# A Minibinder for Restriction Endonuclease Subunit S

The target is restriction endonuclease subunit S from the Terrabacteria group, possibly a single domain of the full protein.

Target sequence: MAGEWKRYQVATLIESGALVVGDGYRAKNSELTSSGLPFARVSNINAGFFFKDADYFPEENLRLVGNKVSQPGDVVFTSKGTVGRFGFVSSDTPRFVYSPQLCFLALGGSSTD

Starting binder: SRRILRLIQRAAGEKAPELAKEIKKEYGFDDDDDDDDDESELMKLLKQRMKEELTVEVKDDDE

In silico complex, binder last:
């Protein structure tokens, strides 16, 4: 068996900015629409991401949500509903806005400073 | 390094729901009704626990 298990403190990586932990954008109902980027909730995570009955957030307002928009490589987890649920945002997953029901871990910055 | 960061990221994501379950049990949160305020408080506590205590183990098999 090659390789060794190594332990890492996540706090150190968050403090340095190598990992970014965040939660979703608390949108008012008046901010949600029927088109744009999906506004992802726990119900949209079930063996992957699916948005057939999702609320949507308009693209023209995306600057309001800051970094609470998904990008490929994000790891998504929930604290509500089905405990232990976790999702991985692939390059095939459409961009979506995180709702407050979701938390995410993103890789910070590029590897080139 | 980026490979290692991604392994750490995934391990942390897998542990975070377990932490959330522990916090819910410790503070008596429930999934009944009007959970928005409770959920905000839960997420705040979860983020704090991740920043304070979360250690993950990953297998580094480079070489």
């Amino acid at each position: 068996m090659a390789g060794e298990w190594k332990r890492y403190q996540v706090a150190t990586l968050i403090e340095s900015g190598a990992l970014v932990v965040g939660d979703g954008y608390r949108a008012k109902n008046s901010e949600l629409t029927s088109s744009g980027l999906p506004f992802a909730r726990v119900s949209n995570i079930n063996a992957g991401f699916f948005f057939k009955d999702a609320d949507y957030f308009p693209e023209e307002n995306l600057r309001l949500v800051g970094n609470k928009v998904s990008q490929p490589g994000d790891v998504v987890f929930t604290s509500k509903g089905t405990v232990g649920r976790f999702g991985f945002v692939s390059s095939d997953t459409p961009r979506f806005v995180y709702s407050p029901q979701l938390c995410f871990l993103a890789l910070g910055g590029s590897s080139t400073d | 390094s980026r490979r290692i960061l991604r392994l750490i990221q995934r391990a942390a994501g897998e542990k975070a729901p377990e932490l959330a379950k522990e916090i819910k049990k410790e503070y008596g949160f429930d999934d009944d009704d009007d959970d928005d305020d409770d959920e905000s408080e839960l997420m705040k506590l979860l983020k704090q626990r991740m920043k304070e205590e979360l250690t993950v183990e990953v297998k580094d098999d480079d070489e």

The site combines an exposed strand edge, running from target E4 toward V10, with a largely hydrophobic surface that includes L13, L19, V21, V75, F77, C103, L105 and L107. Target D23, R26, S79 and K80 form a polar rim. The 63-residue binder lays two helices, joined by an aspartate-rich loop, across this surface, while its C-terminal strand pairs with the target's strand edge.

All structures and binding outcomes described here come from computation, not from measurement. Each design is compared with the reference, the best binder up to that point, which at first is the starting sequence. Replacements always refer to binder residues.

## 1. K59Y

The replacement K59Y is predicted to leave binding about unchanged. In the binder's strand, K59 lies against target G3 and W5. Tyrosine keeps these neighbors and also reaches target E4, but the broader aromatic surface brings no evident advantage, and the reference stands.

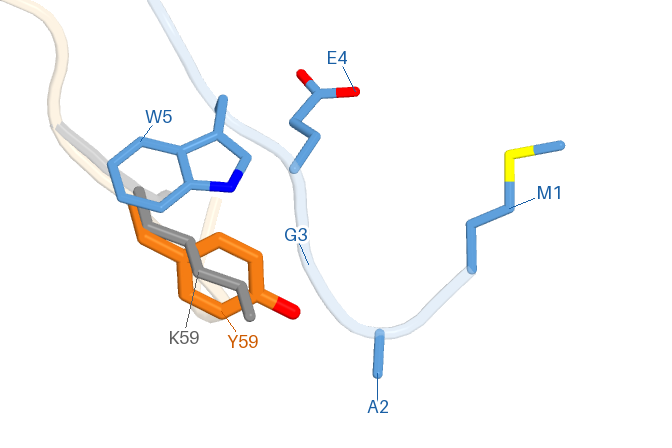
K59Y beside target G3, E4 and W5, with the old side chain in gray, the new one in orange and target residues in blue. Dashes in these pictures mark polar contacts in a single prediction; the discussion ignores those that don't recur across predictions.

## 2. T55I

With T55I, predicted binding holds roughly steady. Threonine at the start of the binder's strand touches target R7; isoleucine touches R7 and target Q9, while binder E39 loses contact with target Q101. Both side chains are β-branched and suit a strand, which may explain the easy exchange. It is not kept.

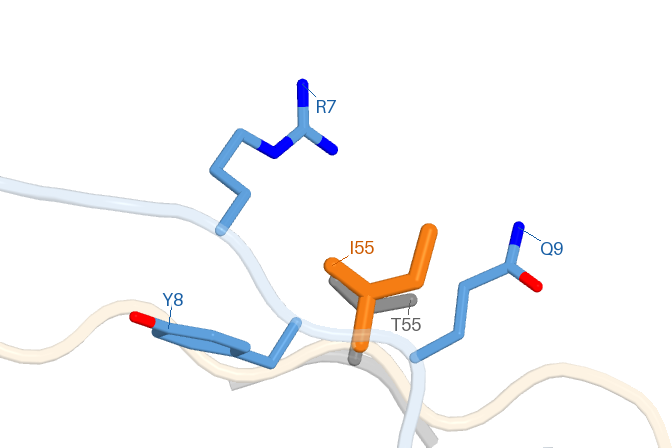
T55I with target R7, Y8 and Q9.

## 3. Q9A

Q9A makes little difference to predicted binding. In the first helix, binder Q9 rests against target L19, V75 and L107 and hydrogen-bonds to the backbone of target G73 and L105. Alanine forfeits those bonds and only grazes the surface. The contacts do not explain why this costs so little. The reference retains glutamine.

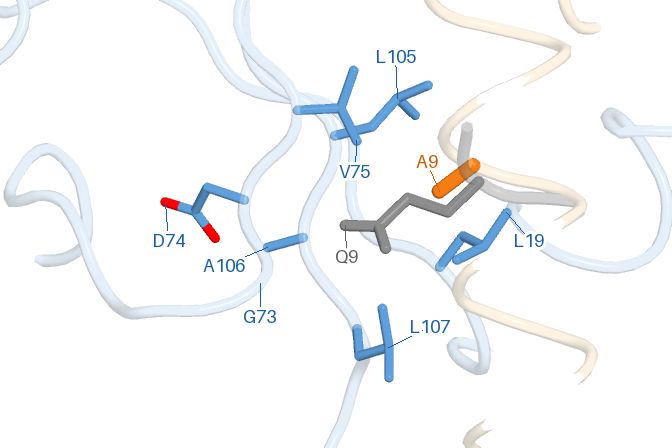
Q9A among target L19, G73, V75, L105 and L107.

## 4. I8V

Binding is predicted to be much the same with I8V. Valine is one carbon smaller, yet from the first helix it meets target Y8 and L13 just as isoleucine does. Either branched hydrocarbon appears adequate, and I8 stays.

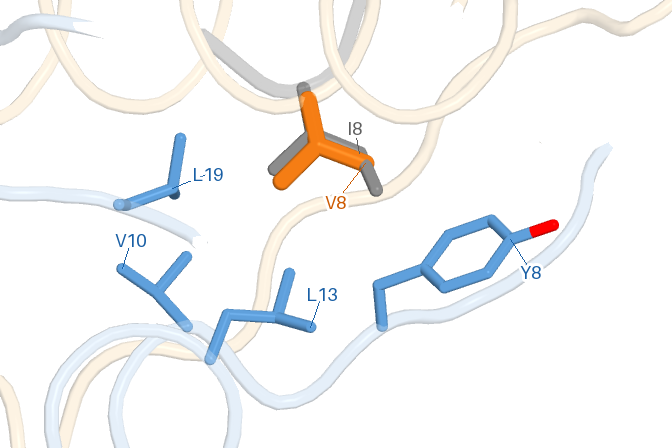
I8V near target Y8, V10, L13 and L19.

## 5. A20V/T55I/K59Y

The combination A20V/T55I/K59Y is predicted to boost binding. In the first helix, A20 touches target S79, whereas the larger valine meets the ring of target F77, a natural hydrophobic partner. I55 and Y59 again add contacts with target Q9 and E4, respectively. Elsewhere, binder M43 gains target V21 and G22, and binder E39 trades target Q101 for P100.

Since the strand replacements were each neutral alone, A20V is a plausible contributor, but it is not tested separately and the three may cooperate. All three enter the new reference.

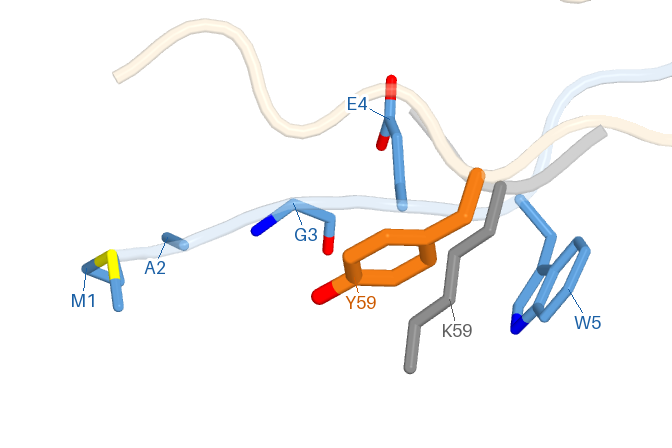
K59Y, one of the three replacements, beside target G3, E4 and W5.

## 6. A12G/D34Y/L54I

A12G/D34Y/L54I is predicted to diminish binding sharply. In the reference, A12 in the first helix brushes target V10 and L105, and loop residue D34 brushes target K80. L54, just before the strand, lies against target V10 and shares a backbone hydrogen bond with it.

The variant cannot be placed reliably on the target, so its contacts are unknown. Glycine may loosen the helix, tyrosine removes a charge near K80, and isoleucine's branching may disturb the entry into the strand. The cause cannot be singled out, and none is kept.

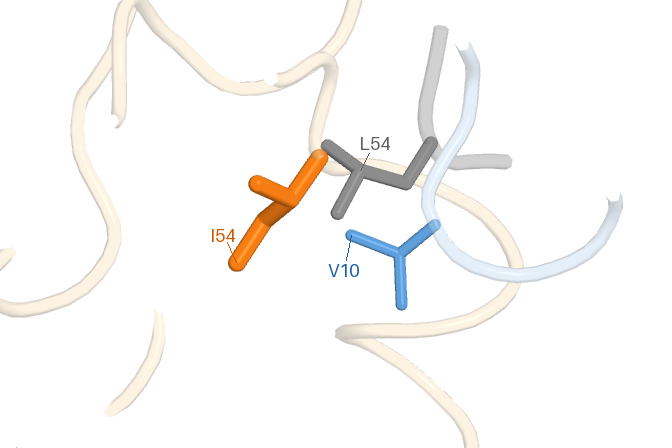
L54I next to target V10.

## 7. R2A/I8P

R2A/I8P is predicted to diminish binding. Binder R2 only skims target T112 and D113, while I8 sits against target Y8 and L13; neither new residue maintains a contact. Binder I4, L5 and Q9 also lose their contacts with target Y8, L13 and L19, respectively, although some form elsewhere, including with target W5.

Proline lacks the amide hydrogen that a helix needs, so distortion of the first helix is a reasonable inference, though R2A may contribute. The reference is unchanged.

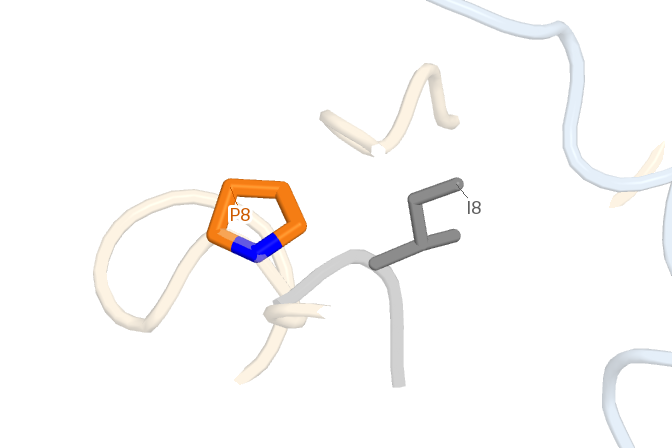
I8P, with the old binder superimposed on the new pose and no target residue near enough to show.

## 8. R2Q/D60I

For R2Q/D60I, predicted binding stays about level. Glutamine at position 2 meets target L107, where arginine only skimmed the target's tail. At the end of the binder's strand, isoleucine gives up the salt bridge from D60 to target K6 but still touches that lysine and keeps the backbone hydrogen bond with target E4. Binder K51 loses target A11.

The salt bridge seems dispensable while the strands remain paired, unless the new contact offsets its loss. Neither replacement is adopted.

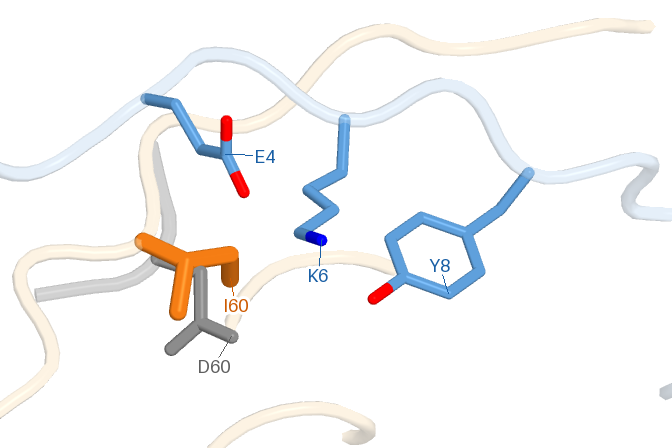
D60I with target E4, K6 and Y8.

## 9. A12F/E39D

A12F/E39D is predicted to diminish binding greatly. Phenylalanine presses against target V10 and L105, which alanine only brushed, but binder Q9 loses target L19. In the second helix, E39 hydrogen-bonds to target S79 and touches P100; aspartate makes only glancing contacts with the rim. Binder D36 gains a salt bridge to target R26.

The ring may crowd the interface, or aspartate may hold its charge where it finds no good partner. Both replacements are discarded.

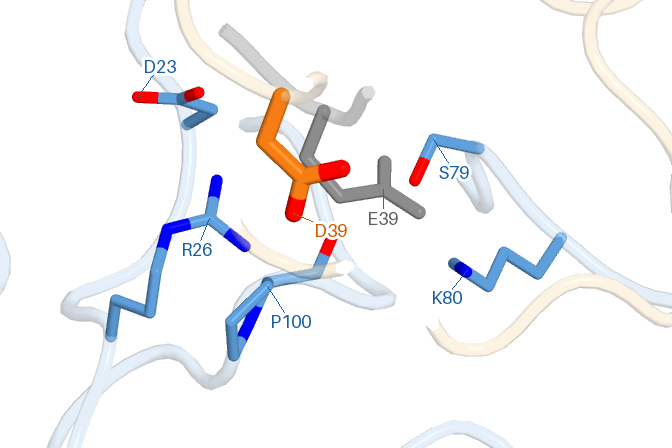
E39D amid target D23, R26, S79, K80 and P100.

## 10. E39T/M43F

E39T/M43F, both in the second helix, is predicted to boost binding. Threonine exchanges glutamate's contacts with target S79 and P100 for a hydrogen bond to target R26 and contact with K80. Phenylalanine covers the same target residues as methionine: V21, G22, D23 and C103. Binder L42, K47 and M50 lose contacts with target S79, V21 and I14, respectively.

A rigid, flat ring may fit over the target's glycine better than a flexible chain, and threonine can hydrogen-bond without bringing a charge near target D23. Their shares cannot be separated, and both join the reference.

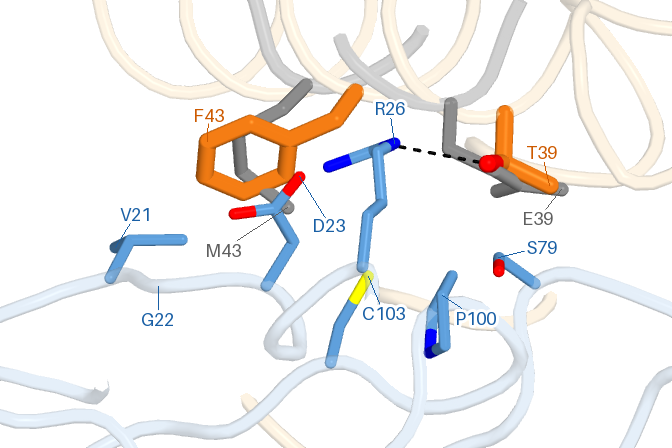
E39T/M43F against target V21, G22, D23, R26 and C103.

## 11. R2F/D36S

No appreciable change in binding is predicted for R2F/D36S. In the current reference, binder R2 touches target L107, and phenylalanine does likewise. In the loop, D36 forms a salt bridge with target K80, while serine merely approaches R26 and K80. An ion pair from a presumably mobile loop may be worth little. The reference stays.

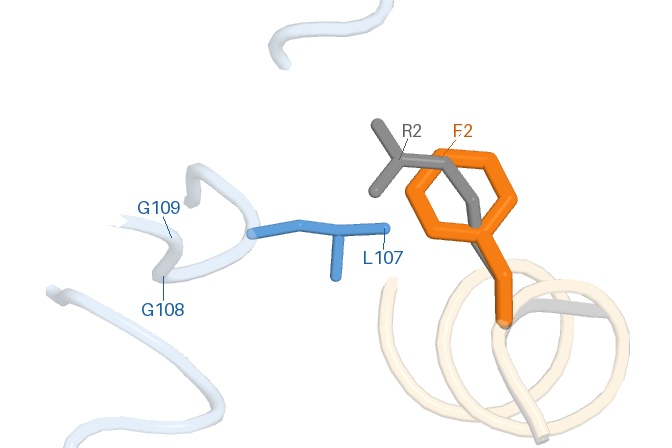
R2F near target L107, G108 and G109.

## 12. I4Y

I4Y is predicted neither to boost nor to diminish binding noticeably. Early in the first helix, I4 touches target Y8, but tyrosine finds no lasting partner. Elsewhere, binder D33, D36 and K51 gain contacts with target K80, P100 and A11, respectively. The lost contact may be peripheral or compensated. Isoleucine is retained.

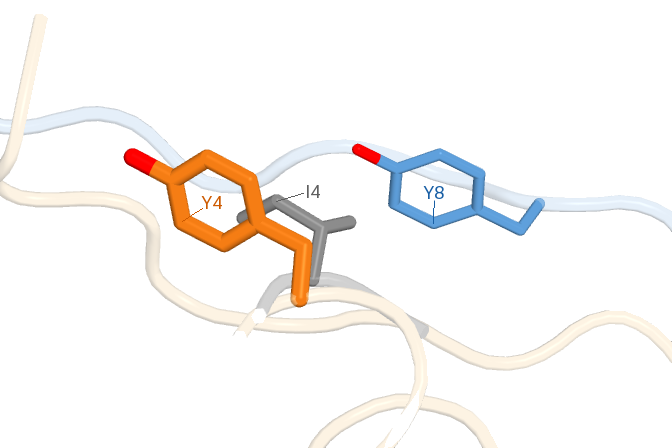
I4Y beside target Y8.

## 13. A12T

On its own, A12T is predicted to boost binding. Alanine only brushes target V10 and L105, whereas threonine settles against L105. The backbone of binder D33 gains a hydrogen bond to target K80, and binder L5 loses target L13.

Threonine's modest extra bulk probably fills a small gap. That reading is consistent with the poorer designs containing glycine or phenylalanine here, although those carried other replacements too. T12 becomes part of the reference.

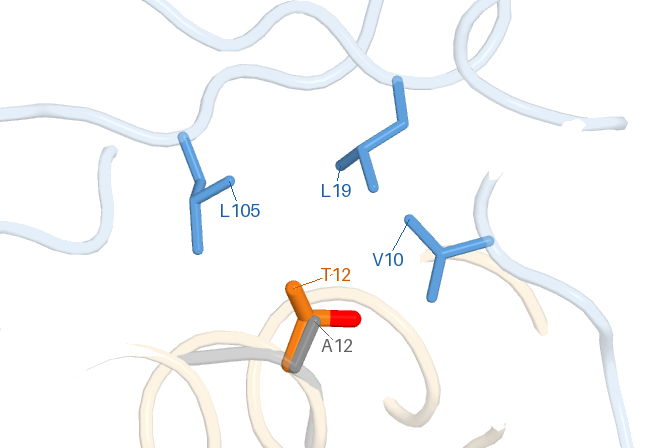
A12T among target V10, L19 and L105.

## 14. D34E/F43N

D34E/F43N is predicted to diminish binding substantially. Loop residue D34 only grazes target K80, while E34 bonds to it through the binder's backbone. Asparagine at position 43 hydrogen-bonds to target S79 and the backbone of P100. It still touches C103 but abandons target V21, G22 and D23, which phenylalanine covered.

The binder also repositions: its first helix loses contacts with target Y8 and L107 and gains others with G73, V75 and F88. New hydrogen bonds apparently cannot make up for the lost hydrophobic cover, though D34E may play a part. Neither is kept.

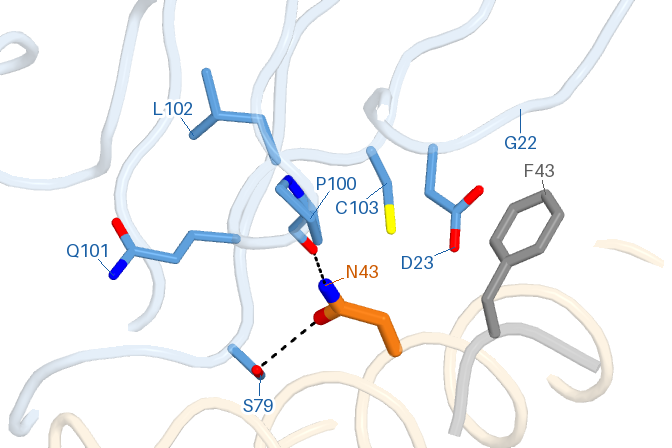
F43N with target G22, D23, S79, P100 and C103.

## 15. D31P/D36P/K51L

D31P/D36P/K51L is predicted to diminish binding by a wide margin. In the reference loop, D31 skims target K80 and G81, and the backbone of D36 hydrogen-bonds to target R26. Neither proline holds a contact. In the second helix, leucine keeps the contact of K51 with target I14 but loses A11.

Binder V20 also parts from target F77, and binder K24 and D33 lose their hydrogen bonds to target S79 and K80. The prolines may restrict the loop enough to disturb the adjoining helix, though K51L cannot be excluded. The reference stands.

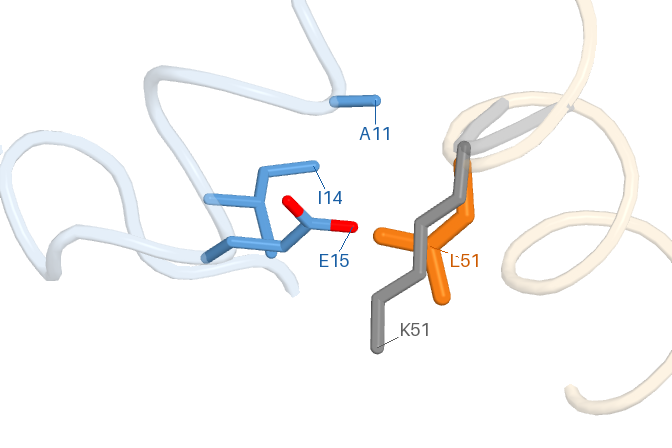
K51L near target A11, I14 and E15.

## 16. Q9A

Made in the current reference, Q9A is predicted to diminish binding. As in design 3, alanine loses the hydrogen bonds to the backbone of target G73 and L105 and only grazes target L19, V75 and L107.

Much the same local loss was neutral in the starting binder, so the contacts alone do not explain the difference. Glutamine may matter more once the surrounding interface fits better. Binder Q9 remains.

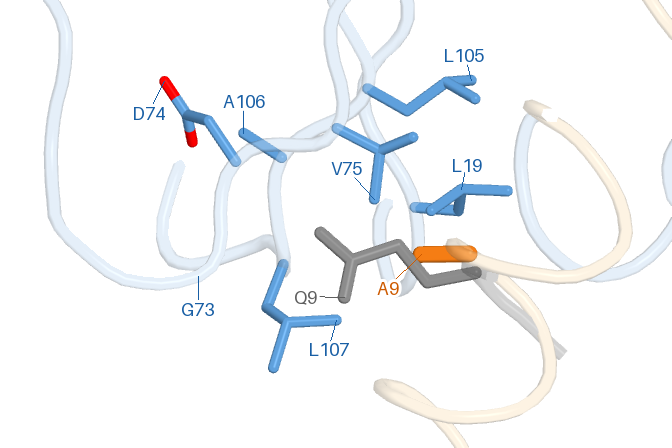
Q9A beside target L19, G73, V75, L105 and L107.

## 17. P17S

Predicted binding is essentially unaltered by P17S. Proline and serine both touch target F77 from the first helix. Binder T12 gains target L19 and M50 gains target V10, while binder R2 loses target L107. The proline ring appears unnecessary, but serine offers no clear benefit and is not adopted.

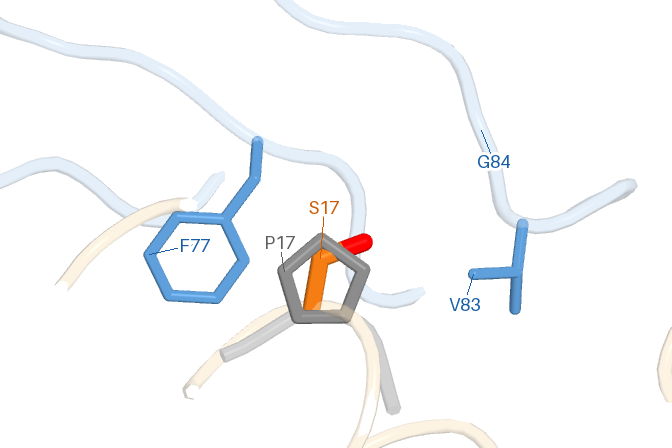
P17S near target F77, V83 and G84.

## What the target wants from a binder

The best binder is design 13, which carries A12T/A20V/E39T/M43F/T55I/K59Y. Its modelled interface is confident, and it is predicted to bind far better than the starting sequence.

Final binder: SRRILRLIQRATGEKAPELVKEIKKEYGFDDDDDDDDDTSELFKLLKQRMKEELIVEVYDDDE

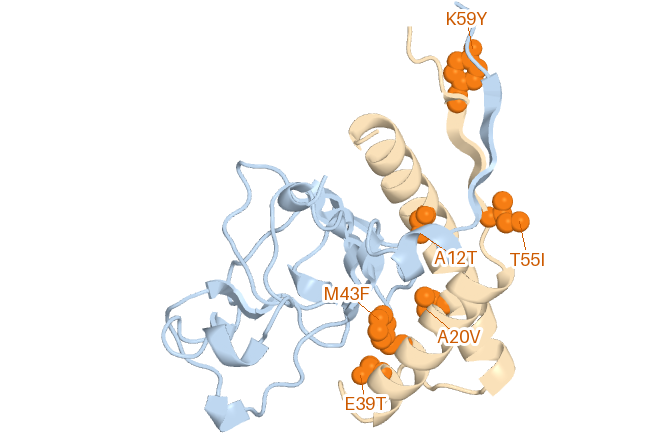
The final complex, with the target in pale blue, the binder in pale orange and side chains that differ from the start as orange spheres.

The predictions favor close-fitting side chains over the target's hydrophobic surface. In the first helix, these are isoleucine or valine at 8 against target Y8 and L13, threonine at 12 against L105, and valine at 20 against F77. Glutamine at 9 adds hydrogen bonds to the target's backbone. In the second helix, the favored pair is phenylalanine at 43, over target V21, G22 and C103, and threonine at 39, bonded to R26. The evidence for positions 20, 39 and 43 comes only from combined replacements.

Binder residues 54, 56, 58 and 60 pair with the target's strand edge through their backbone. Side chains at 55, 59 and 60 appear more negotiable, as do those at 2, 4 and 17.

The predictions argue against removing the glutamine at 9 from the refined interface. Less directly, they discourage proline at 8 or in the acidic loop, glycine or a large ring at 12, aspartate at 39, and a small polar residue at 43.